Researcher: How does a nanobody grip a surface that mixes acidic side chains, exposed backbone and small hydrophobic patches? The target is an Spx/MgsR family RNA polymerase-binding regulatory protein from Gammaproteobacteria.

Its sequence is: MLNEDRIHLHVYGIRNCDSCRAALKWLQMRNVPHTFHDFRAEGIAPELLKNWLLSPHAAGLVNRRSTTWRQLSAEEKQAAEDNPLELLPAHPTLIKRPVITNGANILDIGFSPSHLEDYI

The starting nanobody is: QVQLVESGGGLVQAGGSLRLSCAASGSISNINSMGWYRQAPGKQRELVATIFSDGRLRYADSVKGRFTISRDNAKNTVYLQMNSLKPEDTAVYYCRHLIWEEGELIQYWGQGTQVTVSS

A model of the two together, with the target as the first chain:
Amino acid sequence: MLNEDRIHLHVYGIRNCDSCRAALKWLQMRNVPHTFHDFRAEGIAPELLKNWLLSPHAAGLVNRRSTTWRQLSAEEKQAAEDNPLELLPAHPTLIKRPVITNGANILDIGFSPSHLEDYI
Amino acid sequence: QVQLVESGGGLVQAGGSLRLSCAASGSISNINSMGWYRQAPGKQRELVATIFSDGRLRYADSVKGRFTISRDNAKNTVYLQMNSLKPEDTAVYYCRHLIWEEGELIQYWGQGTQVTVSS
């Protein structure tokens, strides 16, 4: 039975976001292996987003305080509530950032050193 | 390859004490941290306590003042002294070692030991 696994964190967000930069610096200072994924440069793989939306963290993924959210039509806002899998790839800046994962598991949405210290 | 074996679990009445031990087999050369986690039925696994290689300690708020993590300086063995146990402490307790191996950070888990605290 396998009782080990490699730690490699994935940080999803936008390169110029203050919270993303803080998360990356925190991981670098602790020598935690990690990779940064820029939503604007890479988009978001649909399968990844589907897994996030099926997770316990799904309710926390959409940033309804963003400029992007405010610019959505009423129909688009309703679509984000009804079927976020179709809307979010077109508007990745609606996703709260950073999303920090280990494998398929979301460890944090936003950057909380106290939450990450439970794992690292 | 590292294998972790927990011991010391069991049934105890509320207010009682237990001492968990985690023995490591295999070669460990660059440990980052050693710790204890627990999982109650229907809940996610949560941190209980960690001791880092630099000596820092971290405890979950729910166990501070009641639980003490320690290590044997001569061995890569970690202990958890659990005092003033409550029914809410009932869970499977898992030992974890976080180790640097060939430039990679690897976590190892034990099989778990049951702790049951009766009222």
């Amino acid at each position: 039975m396998l009782n080990e696994d490699r730690i490699h964190l994935h940080v999803y967000g936008i390169r110029n976001c203050d919270s993303c930069r803080a998360a990356l610096k925190w991981l670098q200072m602790r020598n935690v292996p990690h990779t940064f994924h820029d939503f604007r440069a890479e988009g978001i793989a649909p399968e990844l987003l589907k897994n996030w939306l099926l997770s316990p963290h799904a309710a926390g993924l959409v940033n309804r305080r963003s400029t992007t959210w405010r610019q959505l039509s009423a129909e688009e806002k309703q679509a984000a509530e009804d079927n976020p899998l179709e809307l979010l790839p077109a508007h990745p800046t609606l996703i709260k950032r950073p999303v920090i994962t280990n494998g398929a598991n979301i460890l944090d949405i936003g950057f909380s050193p106290s939450h990450l210290e439970d794992y690292i | 390859q590292v294998q972790l074996v927990e011991s010391g679990g069991g049934l105890v009445q509320a207010g009682g004490s237990l001492r968990l031990s985690c023995a490591a087999s295999g070669s460990i050369s660059n440990i980052n941290s050693m710790g204890w986690y627990r999982q109650a039925p229907g809940k996610q696994r949560e941190l209980v306590a960690t001791i880092f290689s630099d000596g820092r300690l971290r405890y979950a708020d729910s166990v501070k003042g009641r639980f003490t993590i320690s290590r044997d300086n001569a061995k890569n063995t970690v202990y958890l002294q659990m005092n003033s146990l409550k029914p809410e402490d009932t869970a499977v307790y898992y030992c974890r070692h976080l180790i640097w191996e060939e430039g990679e950070l690897i976590q190892y888990w034990g099989q778990g030991t049951q702790v049951t605290v009766s009222s």

Modeller: Every structure here, and every gain, loss or tie, is a computational estimate rather than a measurement. Each candidate makes substitutions in the incumbent, the best binder so far, and is compared with it.

Researcher: In CDR3, the binder's Tyr108 rests against target Glu4. Is tyrosine 108 to histidine likely to make the binder stickier?

Modeller: Yes, it is predicted to be stickier and becomes the incumbent. Histidine keeps that packing and adds a hydrogen bond to Glu4, which may help in this setting, although binder Glu101 now sits near the same acid.

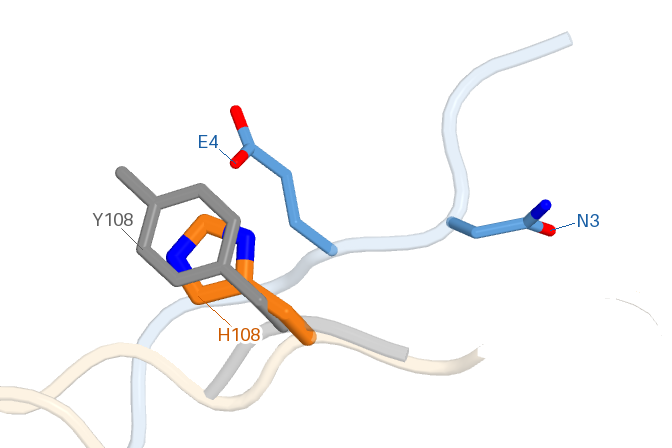
Tyrosine 108 to histidine beside target Asn3 and Glu4, with the old side chain gray, the new one orange and target residues blue. Dashes in these pictures mark polar contacts in a single prediction; some don't hold up in repeat predictions, and the text doesn't count them.

Researcher: Phe52 in CDR2 only grazes target Glu117 and Ile120. Is phenylalanine 52 to lysine better, worse or equivalent?

Modeller: Equivalent in the prediction, so the incumbent stays. Lysine hydrogen-bonds to the backbone of target Ile120, but apparently for no net benefit.

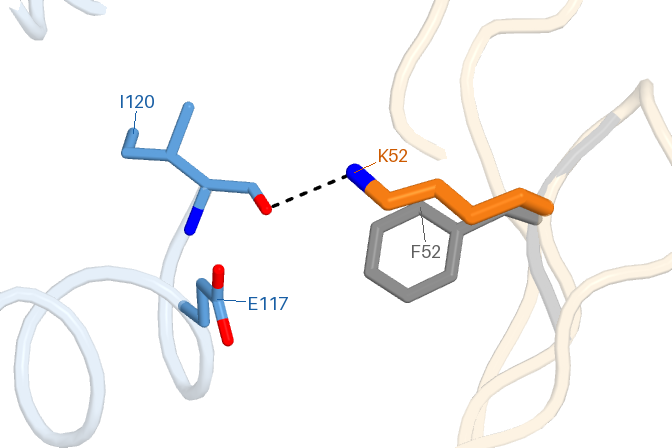
Phenylalanine 52 to lysine, with target Glu117 and Ile120.

Researcher: Asn32 in CDR1 brushes target Ile120. Does asparagine 32 to glutamine improve binding over the incumbent?

Modeller: No, predicted binding is on a par, and asparagine stays. The longer amide still makes only glancing contact.

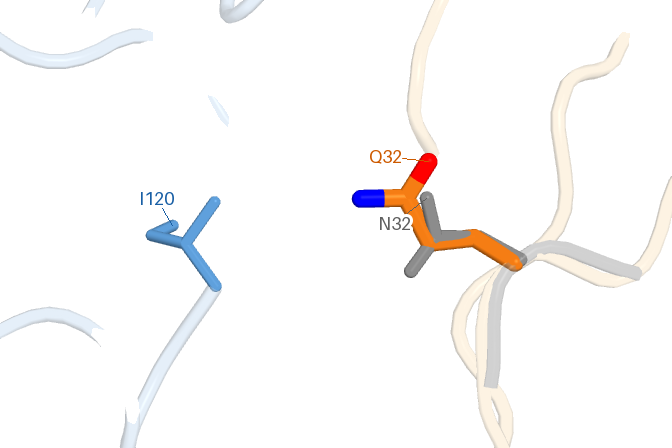
Asparagine 32 to glutamine, with target Ile120.

Researcher: How do phenylalanine 52 to lysine, aspartate 54 to threonine and glutamine 107 to arginine fare together? In CDR2, Phe52 skims the target and Asp54 has no stable contact. Gln107 in CDR3 lies against target Asp5 and Ile7, hydrogen-bonding to Asp5 through both backbone and side chain.

Modeller: This candidate is predicted to outperform the incumbent, and all three substitutions carry forward. Arg107 keeps the backbone bond and Ile7 contact, forms a salt bridge with Asp5, and adds packing and a hydrogen bond to target Tyr119. Lys52 hardly reaches the target and Thr54 stays free. The long, positive arginine is a plausible contributor, but its effect is not isolated.

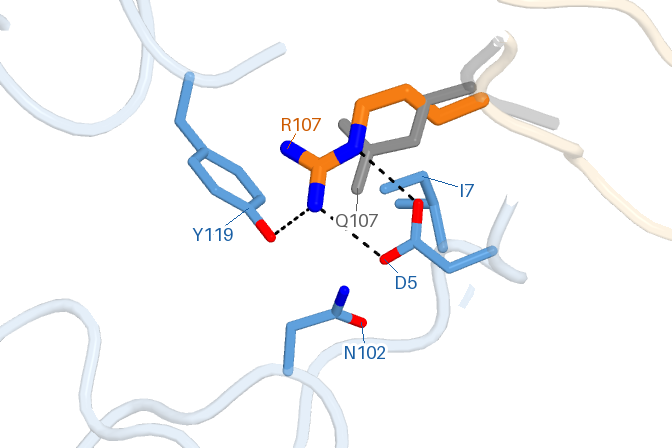
Glutamine 107 to arginine, with target Asp5, Ile7, Asn102 and Tyr119.

Researcher: Binder Lys52 grazes target Ile120, binder Arg56 faces the like charge of target Arg30, and binder His108 engages target Glu4. Do lysine 52 to tryptophan, arginine 56 to histidine and histidine 108 to serine reinforce the interaction?

Modeller: No, it is predicted to stay as it is, and none is kept. Trp52 nestles against target Trp26, Arg30, Val32 and Ile120 and hydrogen-bonds to Glu117. His56 leans on Arg30, while Ser108 keeps only the hydrogen bond to Glu4. Losses may offset the gains: binder Arg58 gives up its salt bridge to target Asp118, and binder Leu98 leaves Ile120.

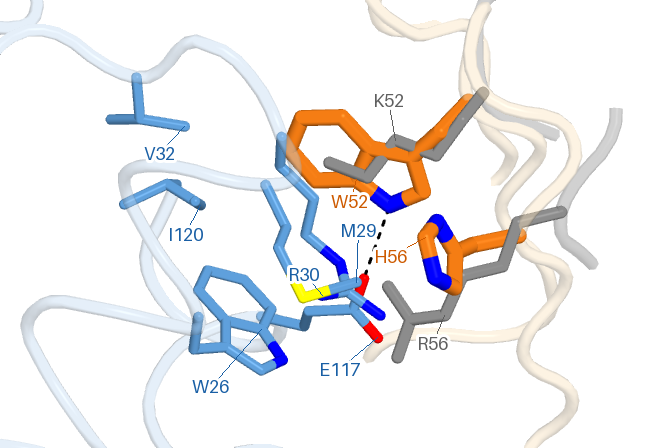
Lysine 52 to tryptophan and arginine 56 to histidine near target Trp26, Arg30, Glu117 and Ile120, with the old binder overlaid on the new pose.

Researcher: Leu98 in CDR3 sits against target Ile120. Would leucine 98 to arginine make the binder stickier?

Modeller: No, it is predicted to be far less sticky and is dropped. No reliable pose emerges, so the new contacts are unknown. Putting a charge into a hydrophobic contact is a likely cost.

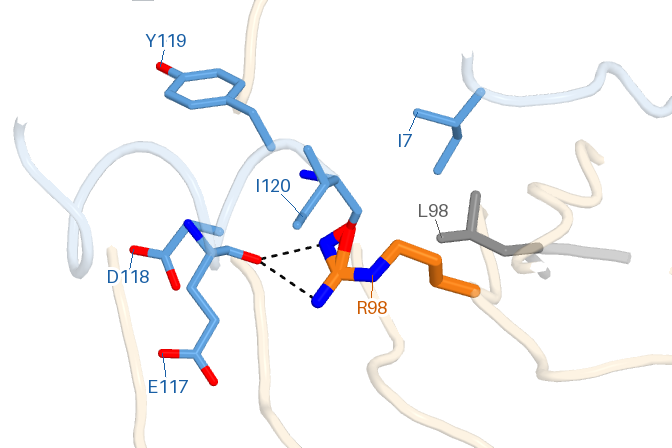
Leucine 98 to arginine, with target Ile7, Tyr119 and Ile120.

Researcher: Binder Arg56 still lies near positive target Arg30. Is arginine 56 to asparagine better, worse or equivalent?

Modeller: Equivalent as modelled, so arginine remains. Asparagine removes the like-charge pairing but makes no lasting contact, suggesting that this repulsion costs little.

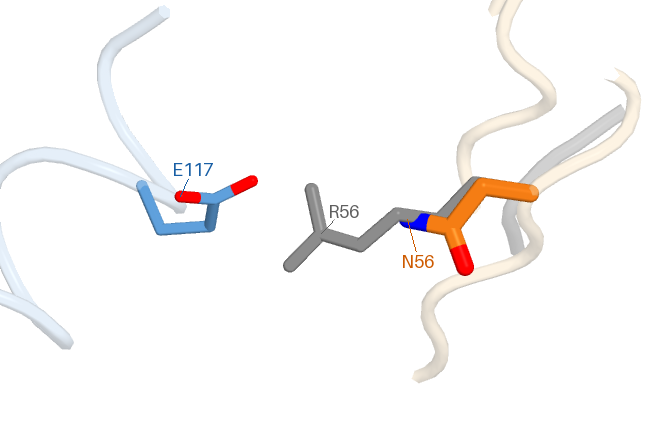
Arginine 56 to asparagine, with target Glu117.

Researcher: Does binding improve with lysine 52 to valine, arginine 56 to asparagine and isoleucine 106 to threonine? The first two sit near target Ile120 and Arg30, while Ile106 in CDR3 packs against target Glu4 and Arg6.

Modeller: No, predicted binding declines sharply, with no dependable pose, and the incumbent stands. Asn56 is neutral alone, which points toward Val52, Thr106 or the combination.

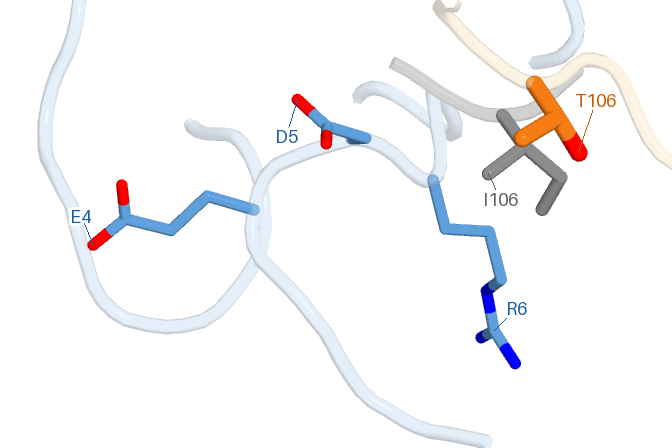
Isoleucine 106 to threonine, with target Glu4, Asp5 and Arg6.

Researcher: Ser33 in CDR1 has no persistent target contact. How does serine 33 to alanine compare with the incumbent?

Modeller: It is expected to outperform the incumbent and replaces it. Alanine makes no persistent contact either, so the contacts do not explain the gain.

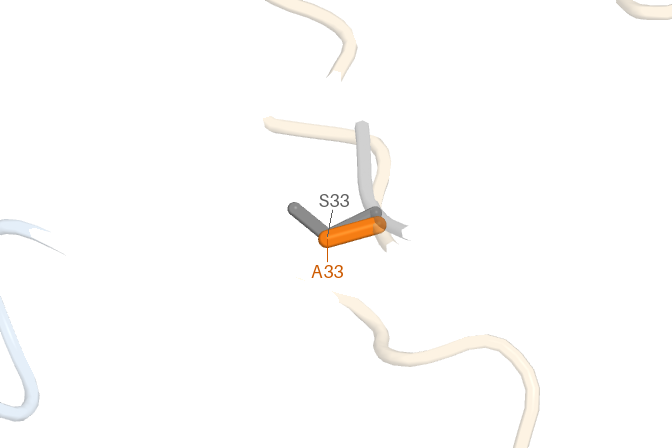
Serine 33 to alanine, with no target residue close enough to draw.

Researcher: Binder Ile106 lies across target Glu4 and Arg6. Is isoleucine 106 to tyrosine likely to reinforce the interaction?

Modeller: No, the prediction has it undermined, so isoleucine stays. Tyrosine keeps the Arg6 contact but leaves Glu4, while binder Glu104 gains a salt bridge to Arg6. The ring may fit this strand surface less well than a compact branched chain.

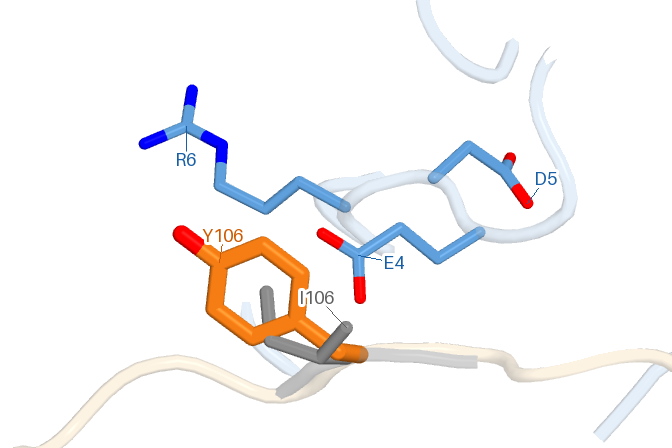
Isoleucine 106 to tyrosine, with target Glu4, Asp5 and Arg6.

Researcher: In the incumbent, Ala33 has no regular partner, Lys52 hydrogen-bonds to the backbone of target Ile120, and His108 engages target Glu4. Would alanine 33 to glycine, lysine 52 to methionine and histidine 108 to tyrosine make it stickier?

Modeller: No, it is computed to be far less sticky, and none is kept. The pose is uncertain. Glycine might loosen CDR1, and methionine cannot supply lysine's hydrogen bond, but the effects are not separated.

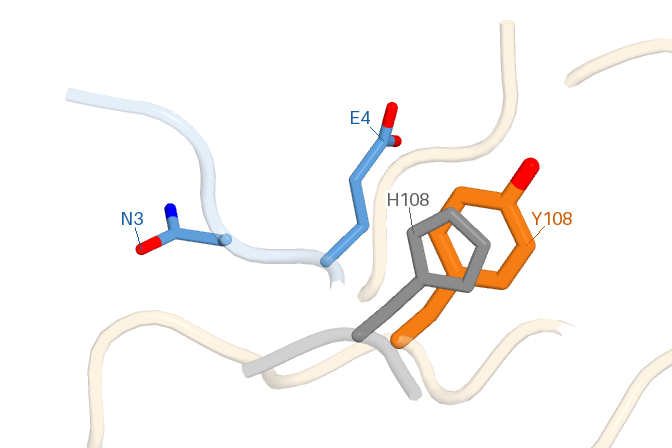
Histidine 108 to tyrosine, with target Asn3 and Glu4.

Researcher: Trp100 in CDR3 rests on target Pro33. Is tryptophan 100 to isoleucine better, worse or equivalent?

Modeller: Far worse by prediction, so tryptophan stays. There is no trustworthy pose, but aromatic faces often pack well against proline rings, and isoleucine probably cannot replace that broad surface.

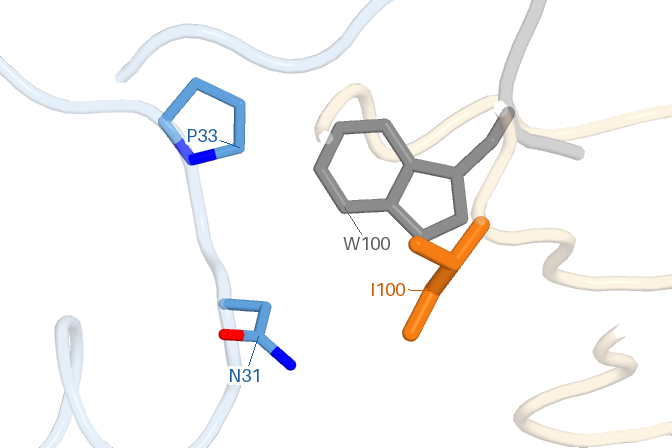
Tryptophan 100 to isoleucine, with target Asn31 and Pro33.

Researcher: In CDR3, Glu104 touches target Arg6, and Ile106 touches target Glu4 and Arg6. Between them, Leu105 pairs backbones with target Ile7 and packs against Ile7 and Pro33. Does binding improve with glutamate 104 to tyrosine, leucine 105 to tyrosine and isoleucine 106 to tryptophan?

Modeller: No, predicted binding falls steeply, and the candidate is discarded without a credible pose. Three adjacent aromatics may crowd the backbone pairing, though no single one can be blamed.

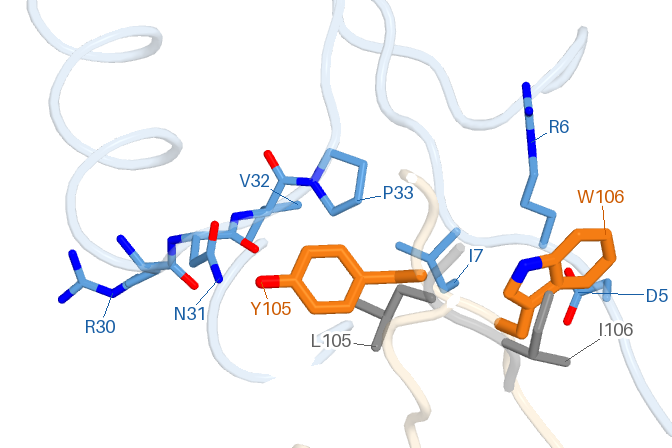
Leucine 105 to tyrosine and isoleucine 106 to tryptophan, overlaid on the earlier design's pose near target Arg6, Ile7 and Pro33.

Researcher: Binder His108 both packs against and hydrogen-bonds to target Glu4. How does histidine 108 to tyrosine fare alone?

Modeller: It is predicted to match the incumbent, so histidine stays. Tyrosine packs without the hydrogen bond, and binder Ile106 loses its Glu4 contact, while binder Glu101 no longer crowds that acid. Histidine's earlier advantage therefore seems to depend on context, and this reversal alone does not explain the decline alongside Gly33 and Met52.

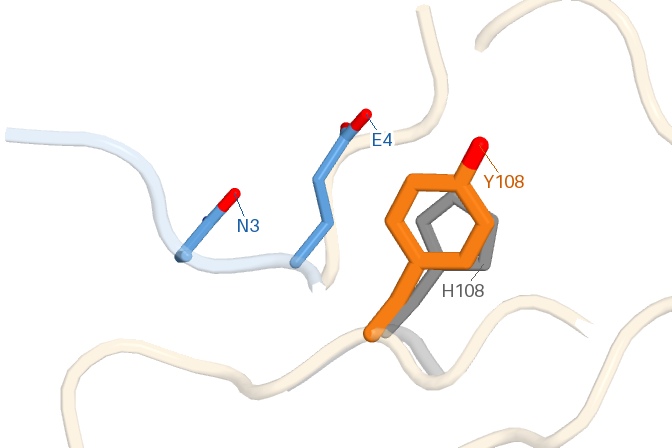
Histidine 108 to tyrosine, beside target Asn3 and Glu4.

Researcher: Binder Leu105 nestles against target Ile7 and Pro33. Would leucine 105 to tryptophan reinforce the interaction?

Modeller: No, it is expected to undermine it severely, and leucine stays. No convincing pose results. Tryptophan is hydrophobic too, so its size or shape is the likely difficulty.

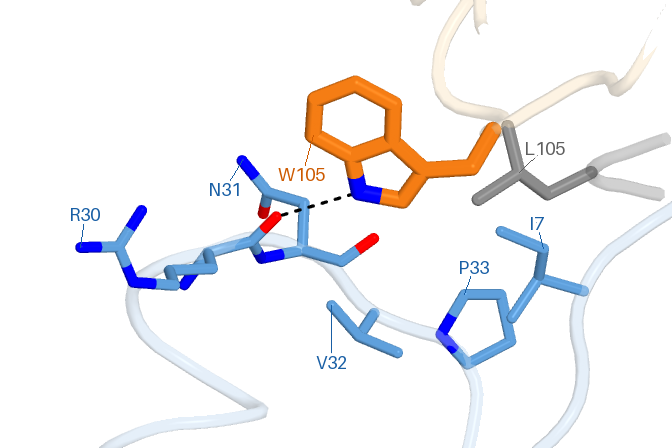
Leucine 105 to tryptophan, with target Ile7, Val32 and Pro33.

Researcher: Binder Arg107 reaches target Asp5, Ile7 and Tyr119. Is arginine 107 to glycine likely to be stickier?

Modeller: No, far less sticky in the prediction, so arginine stays. The backbone bond to Asp5 survives, but the side-chain contacts vanish, as does binder His108's hydrogen bond. New salt bridges from binder Arg58 and Glu104 do not compensate. The arginine side chain seems important, though glycine's flexibility may add to the loss.

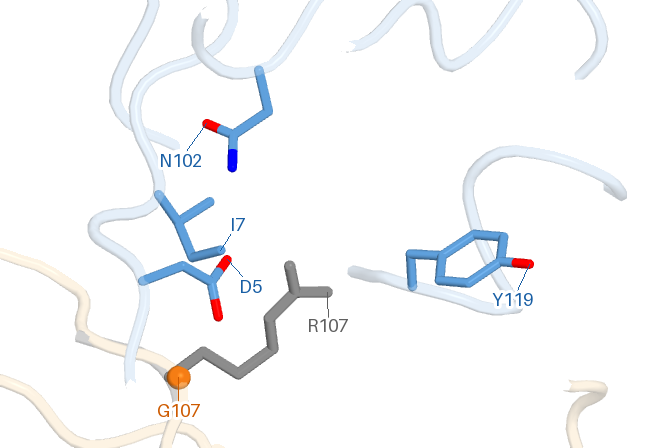
Arginine 107 to glycine, with target Asp5, Ile7, Asn102 and Tyr119.

Researcher: With binder Leu105 against target Ile7 and Pro33, is leucine 105 to arginine better, worse or equivalent?

Modeller: A far worse predicted binder, which is not kept and has no well-defined pose. Taken with tryptophan, this suggests the patch needs a side chain that is both nonpolar and moderate in size.

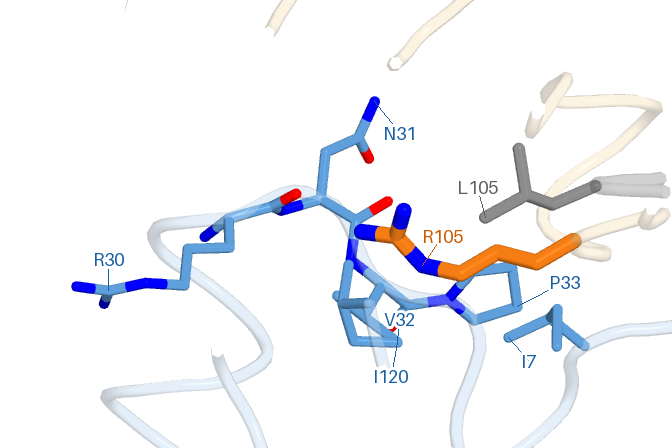
Leucine 105 to arginine, overlaid on the earlier design's pose near target Ile7, Pro33 and Ile120.

Researcher: Which design comes out best overall?

Modeller: The incumbent carrying Ala33, Lys52, Thr54, Arg107 and His108. It is predicted to be far better than the start, with moderate confidence in its modelled interface.

Its sequence is: QVQLVESGGGLVQAGGSLRLSCAASGSISNINAMGWYRQAPGKQRELVATIKSTGRLRYADSVKGRFTISRDNAKNTVYLQMNSLKPEDTAVYYCRHLIWEEGELIRHWGQGTQVTVSS

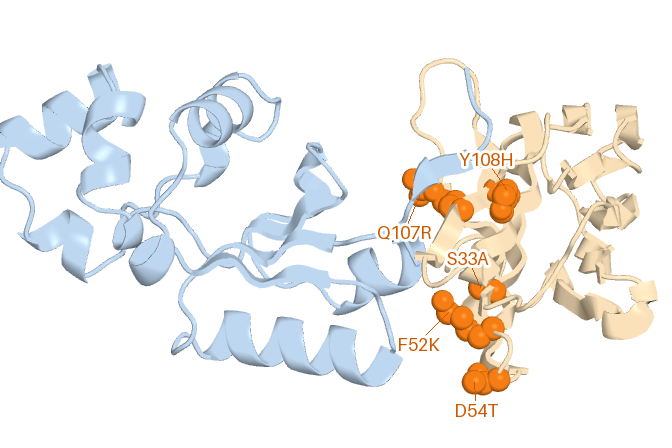
The whole final complex, with the target pale blue, the binder pale orange and side chains that differ from the start as orange spheres.

Researcher: What does this target want from a binder?

Modeller: The predictions favor backbone pairing of binder residues 105, 107 and 109 with target Ile7, Asp5 and Asn3. Along that stretch, they favor a medium hydrophobic leucine at 105, a branched isoleucine at 106, and arginine at 107 to link target Asp5 with Tyr119. Nearby, they prefer a nonpolar residue at 98 against target Ile120 and a broad aromatic at 100 against target Pro33. Binder Tyr37, Arg58 and Arg96 add hydrogen bonds to the target's C-terminal backbone, though no candidate varies them.

Alanine is favored at binder position 33 for reasons the contacts leave open, while 32, 52, 56 and 108 each tolerate some change. The predictions argue against arginine at 98 or 105, bulky rings at 105 or 106, and trimming 100 or 107.